A small, mostly helical target posed an awkward chemical problem: its site mixed greasy side chains with charged ones and exposed backbone, so a binder had to cover the former without stranding the latter. The target was a transcriptional regulator from Sutterella, possibly just one domain of it, and the binder was a nanobody.

Target sequence: MERATFKAVCEFFGSQKKTASALGVTPGAVNHVARGRKKLPLWWCLSIERLTGGAFSREALRPDVPWSAFDRQSVHEKPSWRPDARR

Starting nanobody: QVKLEESGGGLVQAGRSLRLSCAASEHLSSLSVIGWFRQAPGKERESVAVIASKSGYISYADSVKGRFTISRDNAKKTLYLQMNSLKPEDTAVYYCAARLKSLLGQMSWGQGTQVTVSS

Co-folded model of the target and the binder:
Amino acid sequence: MERATFKAVCEFFGSQKKTASALGVTPGAVNHVARGRKKLPLWWCLSIERLTGGAFSREALRPDVPWSAFDRQSVHEKPSWRPDARR
Amino acid sequence: QVKLEESGGGLVQAGRSLRLSCAASEHLSSLSVIGWFRQAPGKERESVAVIASKSGYISYADSVKGRFTISRDNAKKTLYLQMNSLKPEDTAVYYCAARLKSLLGQMSWGQGTQVTVSS
């Protein structure tokens, strides 16, 4: 179910490559998540929620995370040292 | 590229139903994402219901779950939004949106149809 949801995110953006561009990350990172090799990072969930107008909520993307326990400051802001997805 | 035309909006009393239609210029099978978005005055545009065609995933906004149903008629190239138990909070301009499967496909938007729900 989680893999199907993130694969649907990639479908929303048009491809894994386009998803990577939208999130400011590498296509390889997107591929690992789409294949289930890595869990979807929390800050990706916030970005995806905003970029899709809520079509994929953080709760739908990572239902294992107790989102109600987090302040919006800690999870929904992209780290400032990575404005263009370079490390 | 994809032309989308919404219809079916109007003024309705709270508790009543309305069905929106979106006529597409392409077969729905050519679309990777199709759905409905809405924008109320002073608010950001939000997703209402979206189908990701390849995966079969259907998303509904929490505020409409159990009341709204997205559906499609491939023969008519038409996407529908059945809106039941309407509330004043559902008042918005509703937009149909779709993406072609092509490499260069971008999200295409209809002109919008106004839905106004009175008490």
């Amino acid at each position: 179910m989680e893999r199907a949801t993130f694969k649907a995110v990639c479908e929303f953006f048009g491809s894994q490559k386009k998803t990577a561009s939208a999130l400011g990350v590498t296509p390889g990172a997107v591929n690992h998540v789409a294949r289930g090799r890595k869990k979807l990072p929390l800050w990706w969930c916030l970005s995806i929620e905003r970029l899709t107008g809520g079509a994929f909520s953080r709760e739908a993307l990572r239902p294992d995370v107790p989102w109600s326990a987090f302040d919006r400051q800690s999870v929904h802001e992209k780290p400032s040292w990575r404005p263009d997805a370079r490390r | 590229q994809v032309k989308l035309e919404e219809s079916g909006g109007g003024l309705v009393q709270a508790g009543r139903s309305l069905r929106l239609s979106c006529a597409a210029s392409e077969h729905l099978s050519s679309l990777s994402v199709i759905g409905w978005f809405r924008q109320a005055p002073g608010k950001e545009r939000e997703s209402v219901a979206v189908i990701a065609s390849k995966s079969g995933y259907i998303s509904y906004a929490d505020s409409v779950k159990g009341r709204f149903t997205i559906s499609r008629d491939n023969a008519k190239k038409t996407l529908y939004l059945q809106m039941n138990s309407l509330k004043p909070e559902d008042t918005a301009v509703y937009y149909c949106a779709a993406r072609l499967k092509s490499l260069l496909g971008q999200m295409s938007w209809g002109q919008g149809t106004q839905v106004t729900v009175s008490s």

Every structure and binding effect here was inferred by computation, not observed. Numbering is sequential along each chain rather than by antibody convention. Mutated residues are always the nanobody's, and the partners they touched are the target's.

At the outset, CDR2 lay against the target's Ala8 and Glu11, CDR3 reached Phe12 and Lys18, and the framework met the loop around Gly53. Each candidate was built on the template, meaning the best design so far.

The first candidate put arginine in place of Ser32 in CDR1, histidine in place of Lys54 and aspartate in place of Gly105. Ser32 had grazed Glu11, while the backbones of Lys54 and Gly105 hydrogen-bonded to Glu11 and Lys18 respectively. These mutations yielded a looser predicted binder. No reliable pose emerged to explain why.

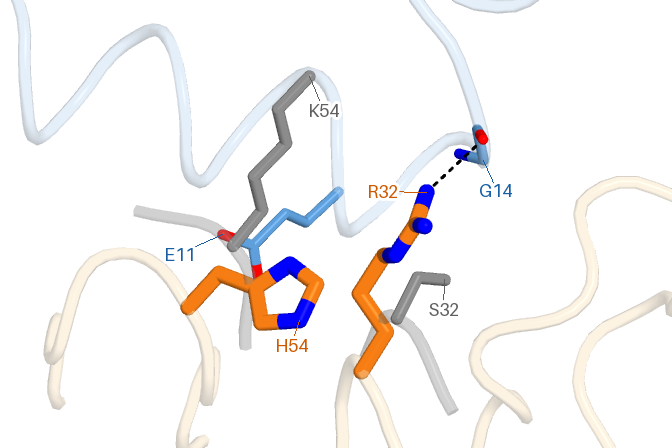
Histidine 54 and arginine 32 near the target's Glu11 and Gly14, with old side chains gray, new ones orange and target residues blue. Each close-up shows one of several predicted models, with close polar atoms joined by dashes; the description keeps to bonds found in a majority of the models.

Next came tryptophan in place of Tyr57, phenylalanine in place of Arg99, and tyrosines in place of Ser102 and Leu104. Tyr57 had rested on Ala8 and Phe56, and Arg99 hydrogen-bonded to Phe12's backbone; Leu104 brushed Lys18, and Ser102 had no steady partner. Binding was likely to be far poorer. The complex was unresolved, but phenylalanine could not have supplied arginine's hydrogen bond.

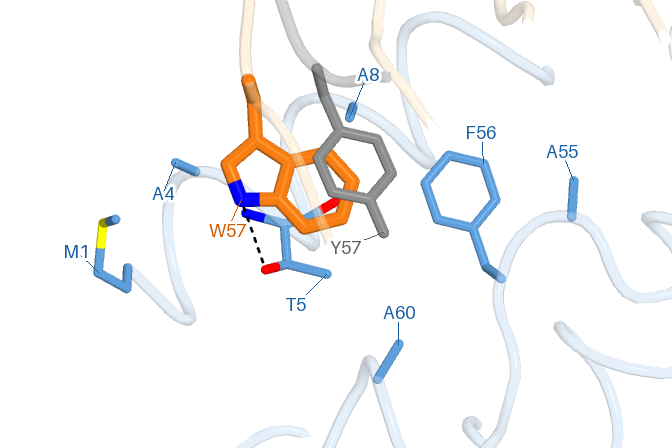
Tryptophan 57 near the target's Thr5, Ala8 and Phe56.

Another candidate had phenylalanine in place of Val33, valine in place of Ala52, asparagine in place of Ser59 and isoleucine in place of Leu103. Val33 had touched Glu11 and Phe12, and Ala52 touched Ala8 and Glu11; Ser59 hydrogen-bonded to Ala55's backbone, and Leu103's backbone to Lys18. What this did, basically, was sharply reduce predicted binding. Without a credible pose, crowding was only a guess.

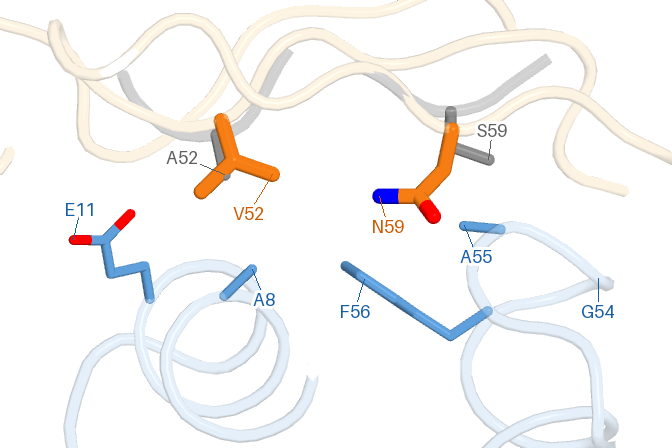
Asparagine 59 and valine 52 near the target's Ala8, Glu11 and Ala55.

Alanine in place of Ser53, tyrosine in place of Ser55, leucine in place of Tyr57 and serine in place of Gly105 followed. Both original serines had hydrogen-bonded to Glu11, with Tyr57 on Ala8 and Phe56, and Gly105 at Lys18. Per the model, this probably impaired recognition severely. No placement was convincing; perhaps tyrosine could not fit where a small hydroxyl had met the carboxylate.

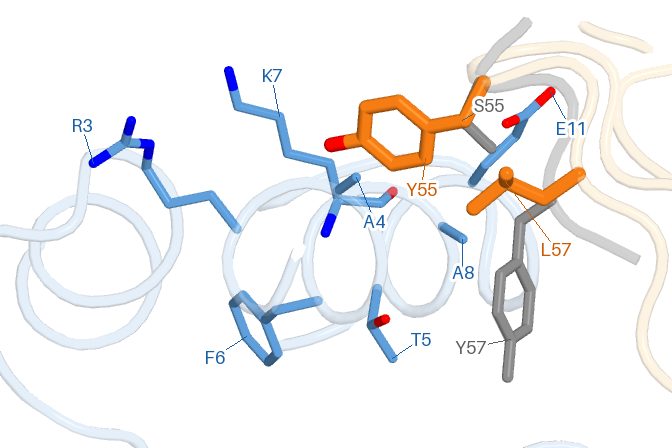
Tyrosine 55 and leucine 57, overlaid on the template's pose, near the target's Ala8 and Glu11.

Then came threonine in place of Ser55, phenylalanine in place of Tyr57 and glutamate in place of Met107, at the contacts with Glu11, Ala8 and Phe12 respectively. These yielded a much looser predicted binder. The pose was uncertain, though a charge would plausibly suit Phe12's ring less than methionine had.

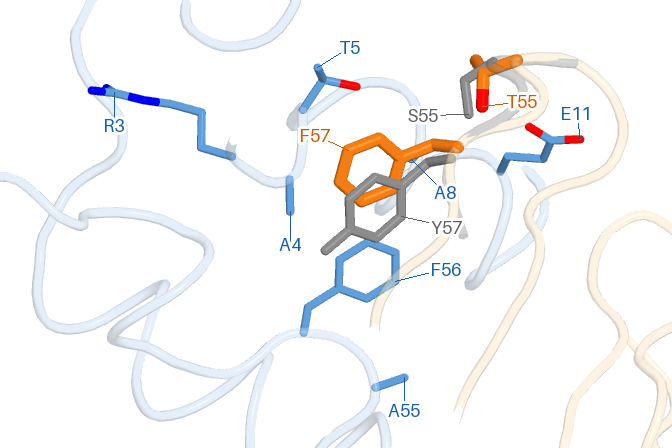
Phenylalanine 57 and threonine 55 near the target's Ala8, Glu11 and Phe56.

The next candidate used threonine in place of Ser53, whose backbone bonded to Glu11, and lysine in place of Arg99, which bonded to Phe12's backbone near the like-charged Lys18. Binding was likely to be better, and this became the template. The pose shifted: Lys99 kept the hydrogen bond and packed against Phe12, while Thr53 only skimmed Glu11. The nanobody's Ser32 gained a bond to Phe12's backbone, and its Ser47 lost one to Gly53. Lysine may have kept a useful donor with less repulsion from Lys18, though neither mutation was tested alone.

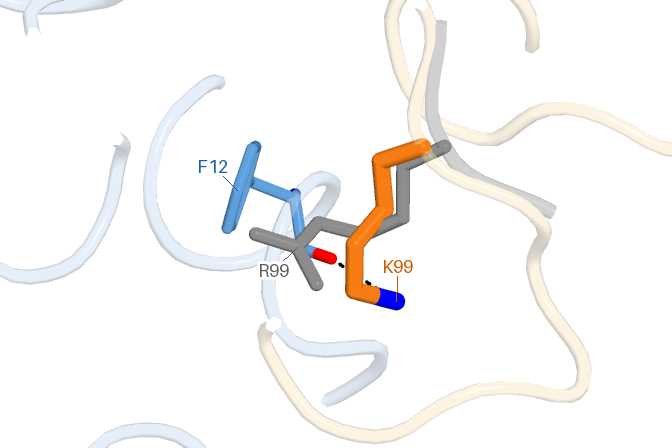
Lysine 99 beside the target's Phe12, with the old binder overlaid on the new pose.

Alanine in place of Lys54, arginine in place of Tyr57 and leucine in place of Gly105 came next. Lys54's backbone had bonded to Glu11, Tyr57 now lay along Ala4, Thr5 and Ala8 and hydrogen-bonded to Thr5, and Gly105 grazed Phe12 and Leu51. The modelled effect was to reduce binding. Arg57 formed a salt bridge with Glu11 but approached Lys7, Ala54 lost the backbone bond, and Leu105 packed on Phe13 and Leu51. The gains apparently did not repay the lost bonds and charge repulsion.

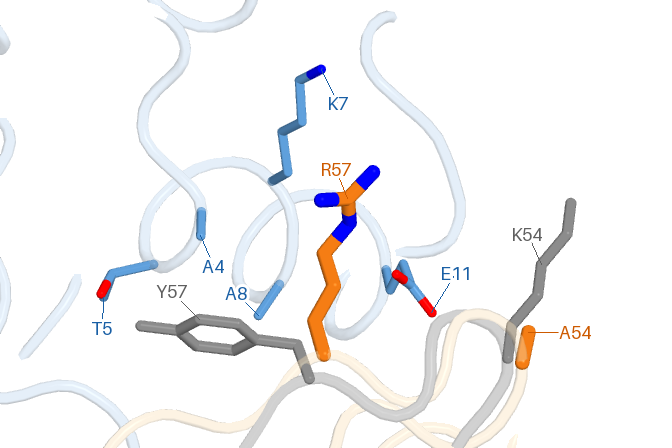
Arginine 57 and alanine 54 near the target's Lys7, Ala8 and Glu11.

Leucines in place of Ile34 and Ala52 were then combined with phenylalanine in place of Met107. Ile34 had no steady partner, Ala52 touched Ala8 and Glu11, and Met107 touched Phe12. Per the model, this probably enhanced recognition, and all were carried forward. Leu52 additionally reached Phe12, Phe107 lay against that ring, and Leu34 made no steady contact. The pose moved again, restoring the backbone bonds from the nanobody's Ser47 and Ser59 to the target's loop while losing Ser32's bond. Fuller hydrophobic cover of Phe12 was a plausible reason.

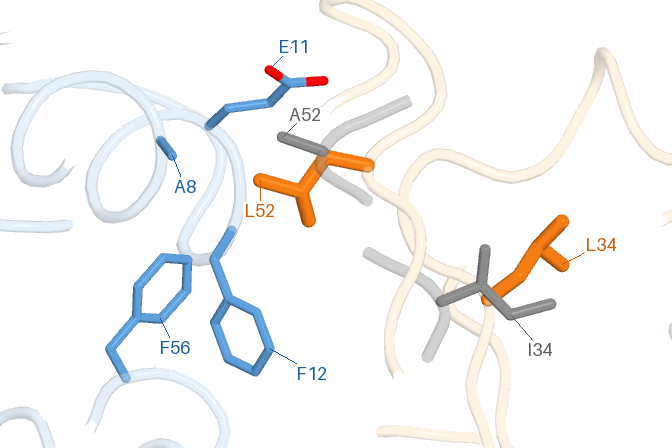
Leucines 52 and 34, with the target's Ala8, Glu11, Phe12 and Phe56.

The following candidate had phenylalanine in place of Tyr57, on Ala8 and Phe56, and aspartate in place of Lys99, the donor to Phe12's backbone. It yielded a looser predicted binder. In a shifted pose, Phe57 kept both partners but Asp99 had none, presumably because a short carboxylate cannot donate to a backbone carbonyl.

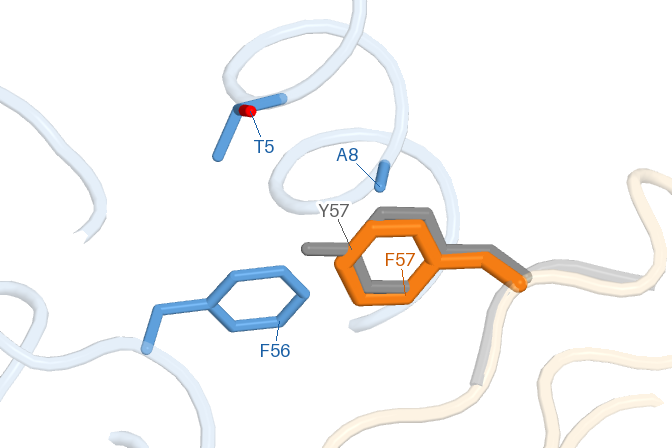
Phenylalanine 57 near the target's Thr5, Ala8 and Phe56.

Then came asparagine in place of Tyr57, arginine in place of Lys99, glutamine in place of Leu104 and tryptophan in place of Phe107. The old residues had met Ala8 and Phe56, Phe12's backbone, Lys18 (faintly) and Phe12, respectively. Binding was likely to be poorer. Arg99 bonded to the backbones of Glu11 and Phe12, and Trp107 stayed on Phe12, but Gln104 lost touch and Asn57 no longer reached Phe56. Reduced packing may have been the cost.

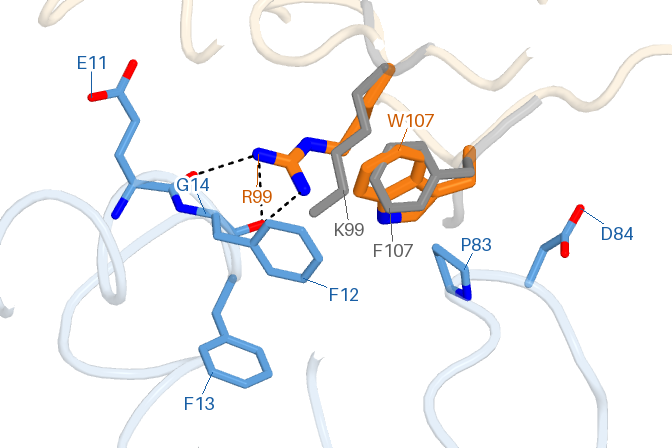
Arginine 99 and tryptophan 107 near the target's Glu11 and Phe12, with the old binder overlaid on the new pose.

Methionine in place of Val33, which sat on Phe12, was paired with tyrosine in place of Ser59, which bonded to Ala55's backbone. This greatly reduced predicted binding. No dependable pose remained; as before, enlarging both positions may have held the surfaces apart.

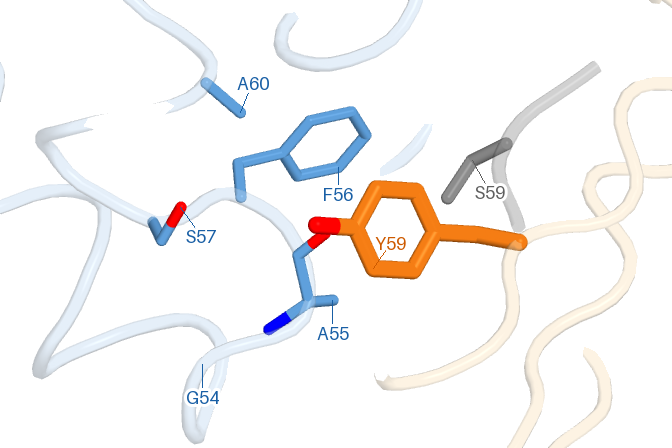
Tyrosine 59 near the target's Gly54, Ala55 and Phe56.

Another candidate put serine in place of Thr53, glutamate in place of Lys54 and arginine in place of Lys99. Thr53 had skimmed Glu11, Lys54 packed and bonded there, and Lys99 bonded to Phe12's backbone. Per the model, this probably impaired recognition. Ser53 regained its backbone bond and Arg99 reached the backbones of Glu11 and Phe12, but Glu54 set a negative charge beside Glu11. That repulsion, or undoing the earlier gain, could have been responsible.

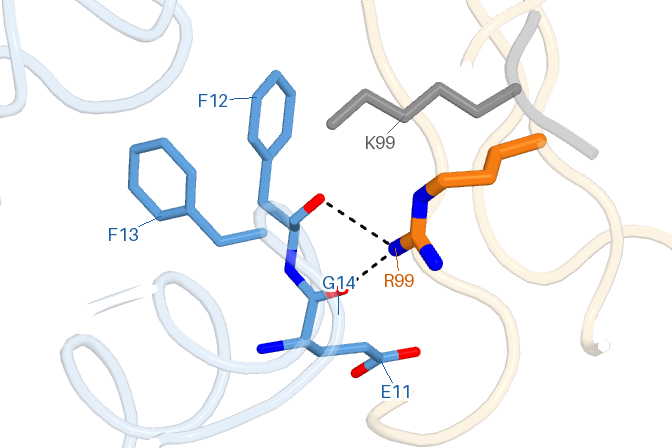
Arginine 99 near the target's Glu11, Phe12 and Gly14.

Next were asparagine in place of Thr53, glutamate in place of Tyr57, tyrosine in place of Ser59 and tryptophan in place of Lys99. Their predecessors had met Glu11, Ala8 and Phe56, Ala55's backbone and Phe12's backbone, respectively. The result was a far looser predicted binder. The pose was undefined, and so many disturbed contacts left no single culprit.

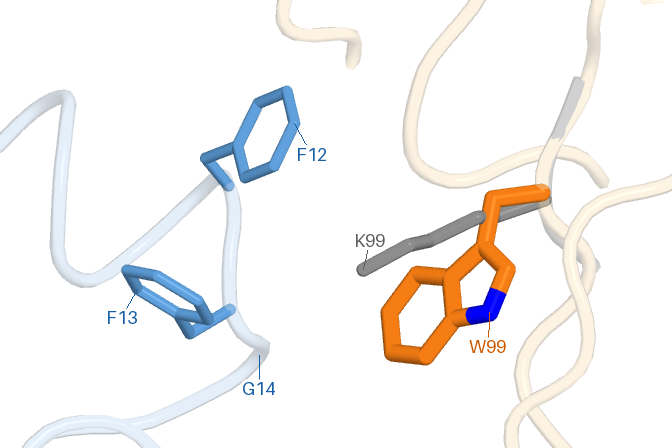
Tryptophan 99, overlaid on the template's pose, near the target's Phe12, Phe13 and Gly14.

Tyrosine in place of Lys54 and aspartate in place of Ser55 altered neighbours that both hydrogen-bonded to Glu11. Binding was likely to be far poorer. No trustworthy pose was found, but replacing a hydroxyl donor with an acid would be expected to repel that glutamate.

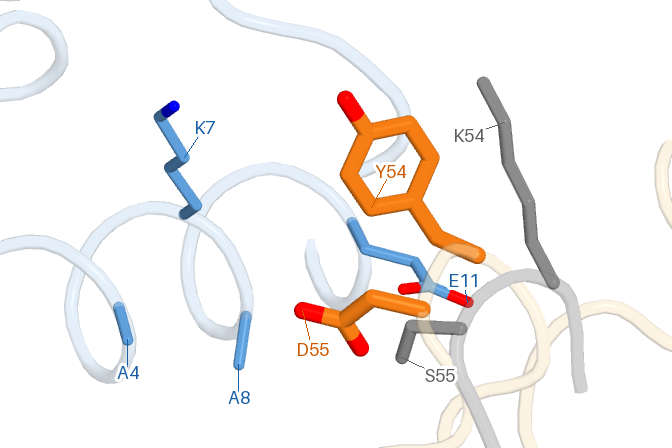
Tyrosine 54 and aspartate 55, overlaid on the template's pose, near the target's Lys7, Ala8 and Glu11.

Glutamate in place of Ser55, arginine in place of Tyr57 and proline in place of Leu104 changed the bond to Glu11, the packing on Ala8 and Phe56, and the faint touch on Lys18. These cut predicted binding steeply. The complex was again unresolved; losing serine's close fit to Glu11 was a suspect common to every replacement at 55.

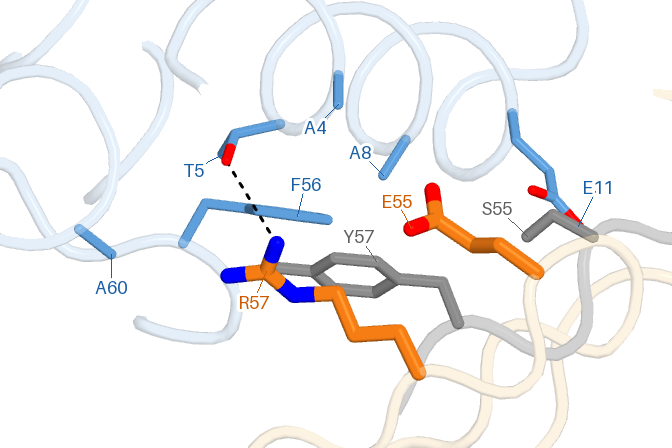
Arginine 57 and glutamate 55 near the target's Ala8, Glu11 and Phe56.

A further candidate carried phenylalanine in place of Leu31, asparagine in place of Leu103, proline in place of Leu104 and isoleucine in place of Gln106. Only Leu104 had touched the target, lightly, at Lys18. Per the model, this probably enhanced recognition, and the mutations were kept. Pro104 packed against Gly14 and Lys18, while the others made no steady contact. Proline may have stiffened CDR3 against the target, but it was never tested alone and had also appeared in the preceding candidate.

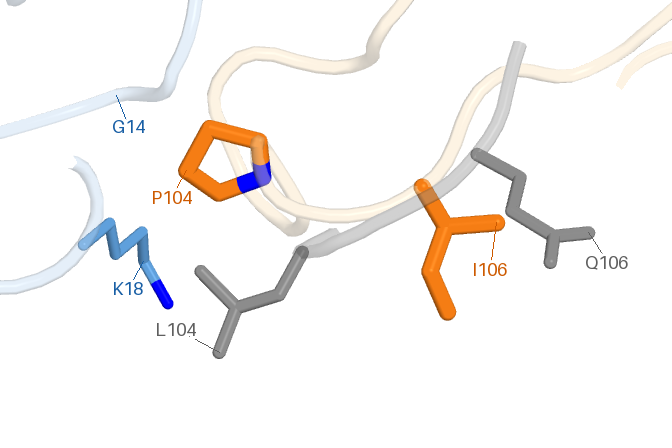
Proline 104 and isoleucine 106, with the target's Gly14 and Lys18.

That design was the best overall, predicted to bind far better than the start, with moderate confidence in its interface.

Final nanobody: QVKLEESGGGLVQAGRSLRLSCAASEHLSSFSVLGWFRQAPGKERESVAVILTKSGYISYADSVKGRFTISRDNAKKTLYLQMNSLKPEDTAVYYCAAKLKSNPGIFSWGQGTQVTVSS

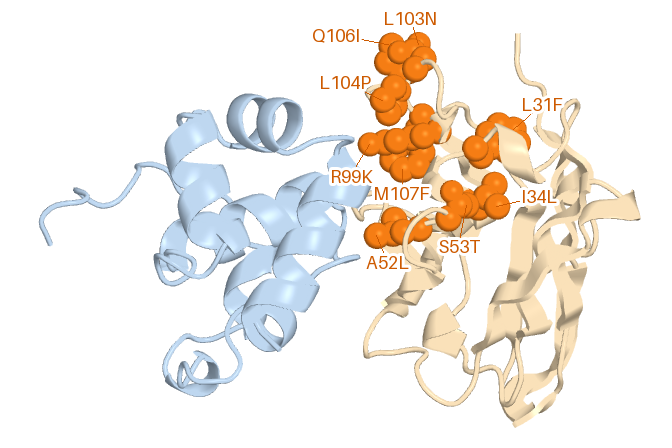
The final complex, with the target pale blue, the nanobody pale orange and side chains differing from the start as orange spheres.

The predictions favored hydrophobic cover for the target's Phe12, from the nanobody's Val33, Val50, Leu52 and Phe107, with Lys99 donating to its backbone. The target's Glu11 was best served by the nanobody's Ser55 and the backbone of Lys54. Tyrosine at 57 suited the target's Ala8 and Phe56, small serines at 47 and 59 met its loop backbone, and proline at 104 fitted against its Gly14 and Lys18. Although mutations always came in groups, the predictions argued against acids at nanobody positions 54, 55, 99 and 107, larger residues at 33, 55 and 59, aromatics at 99, and replacing Tyr57.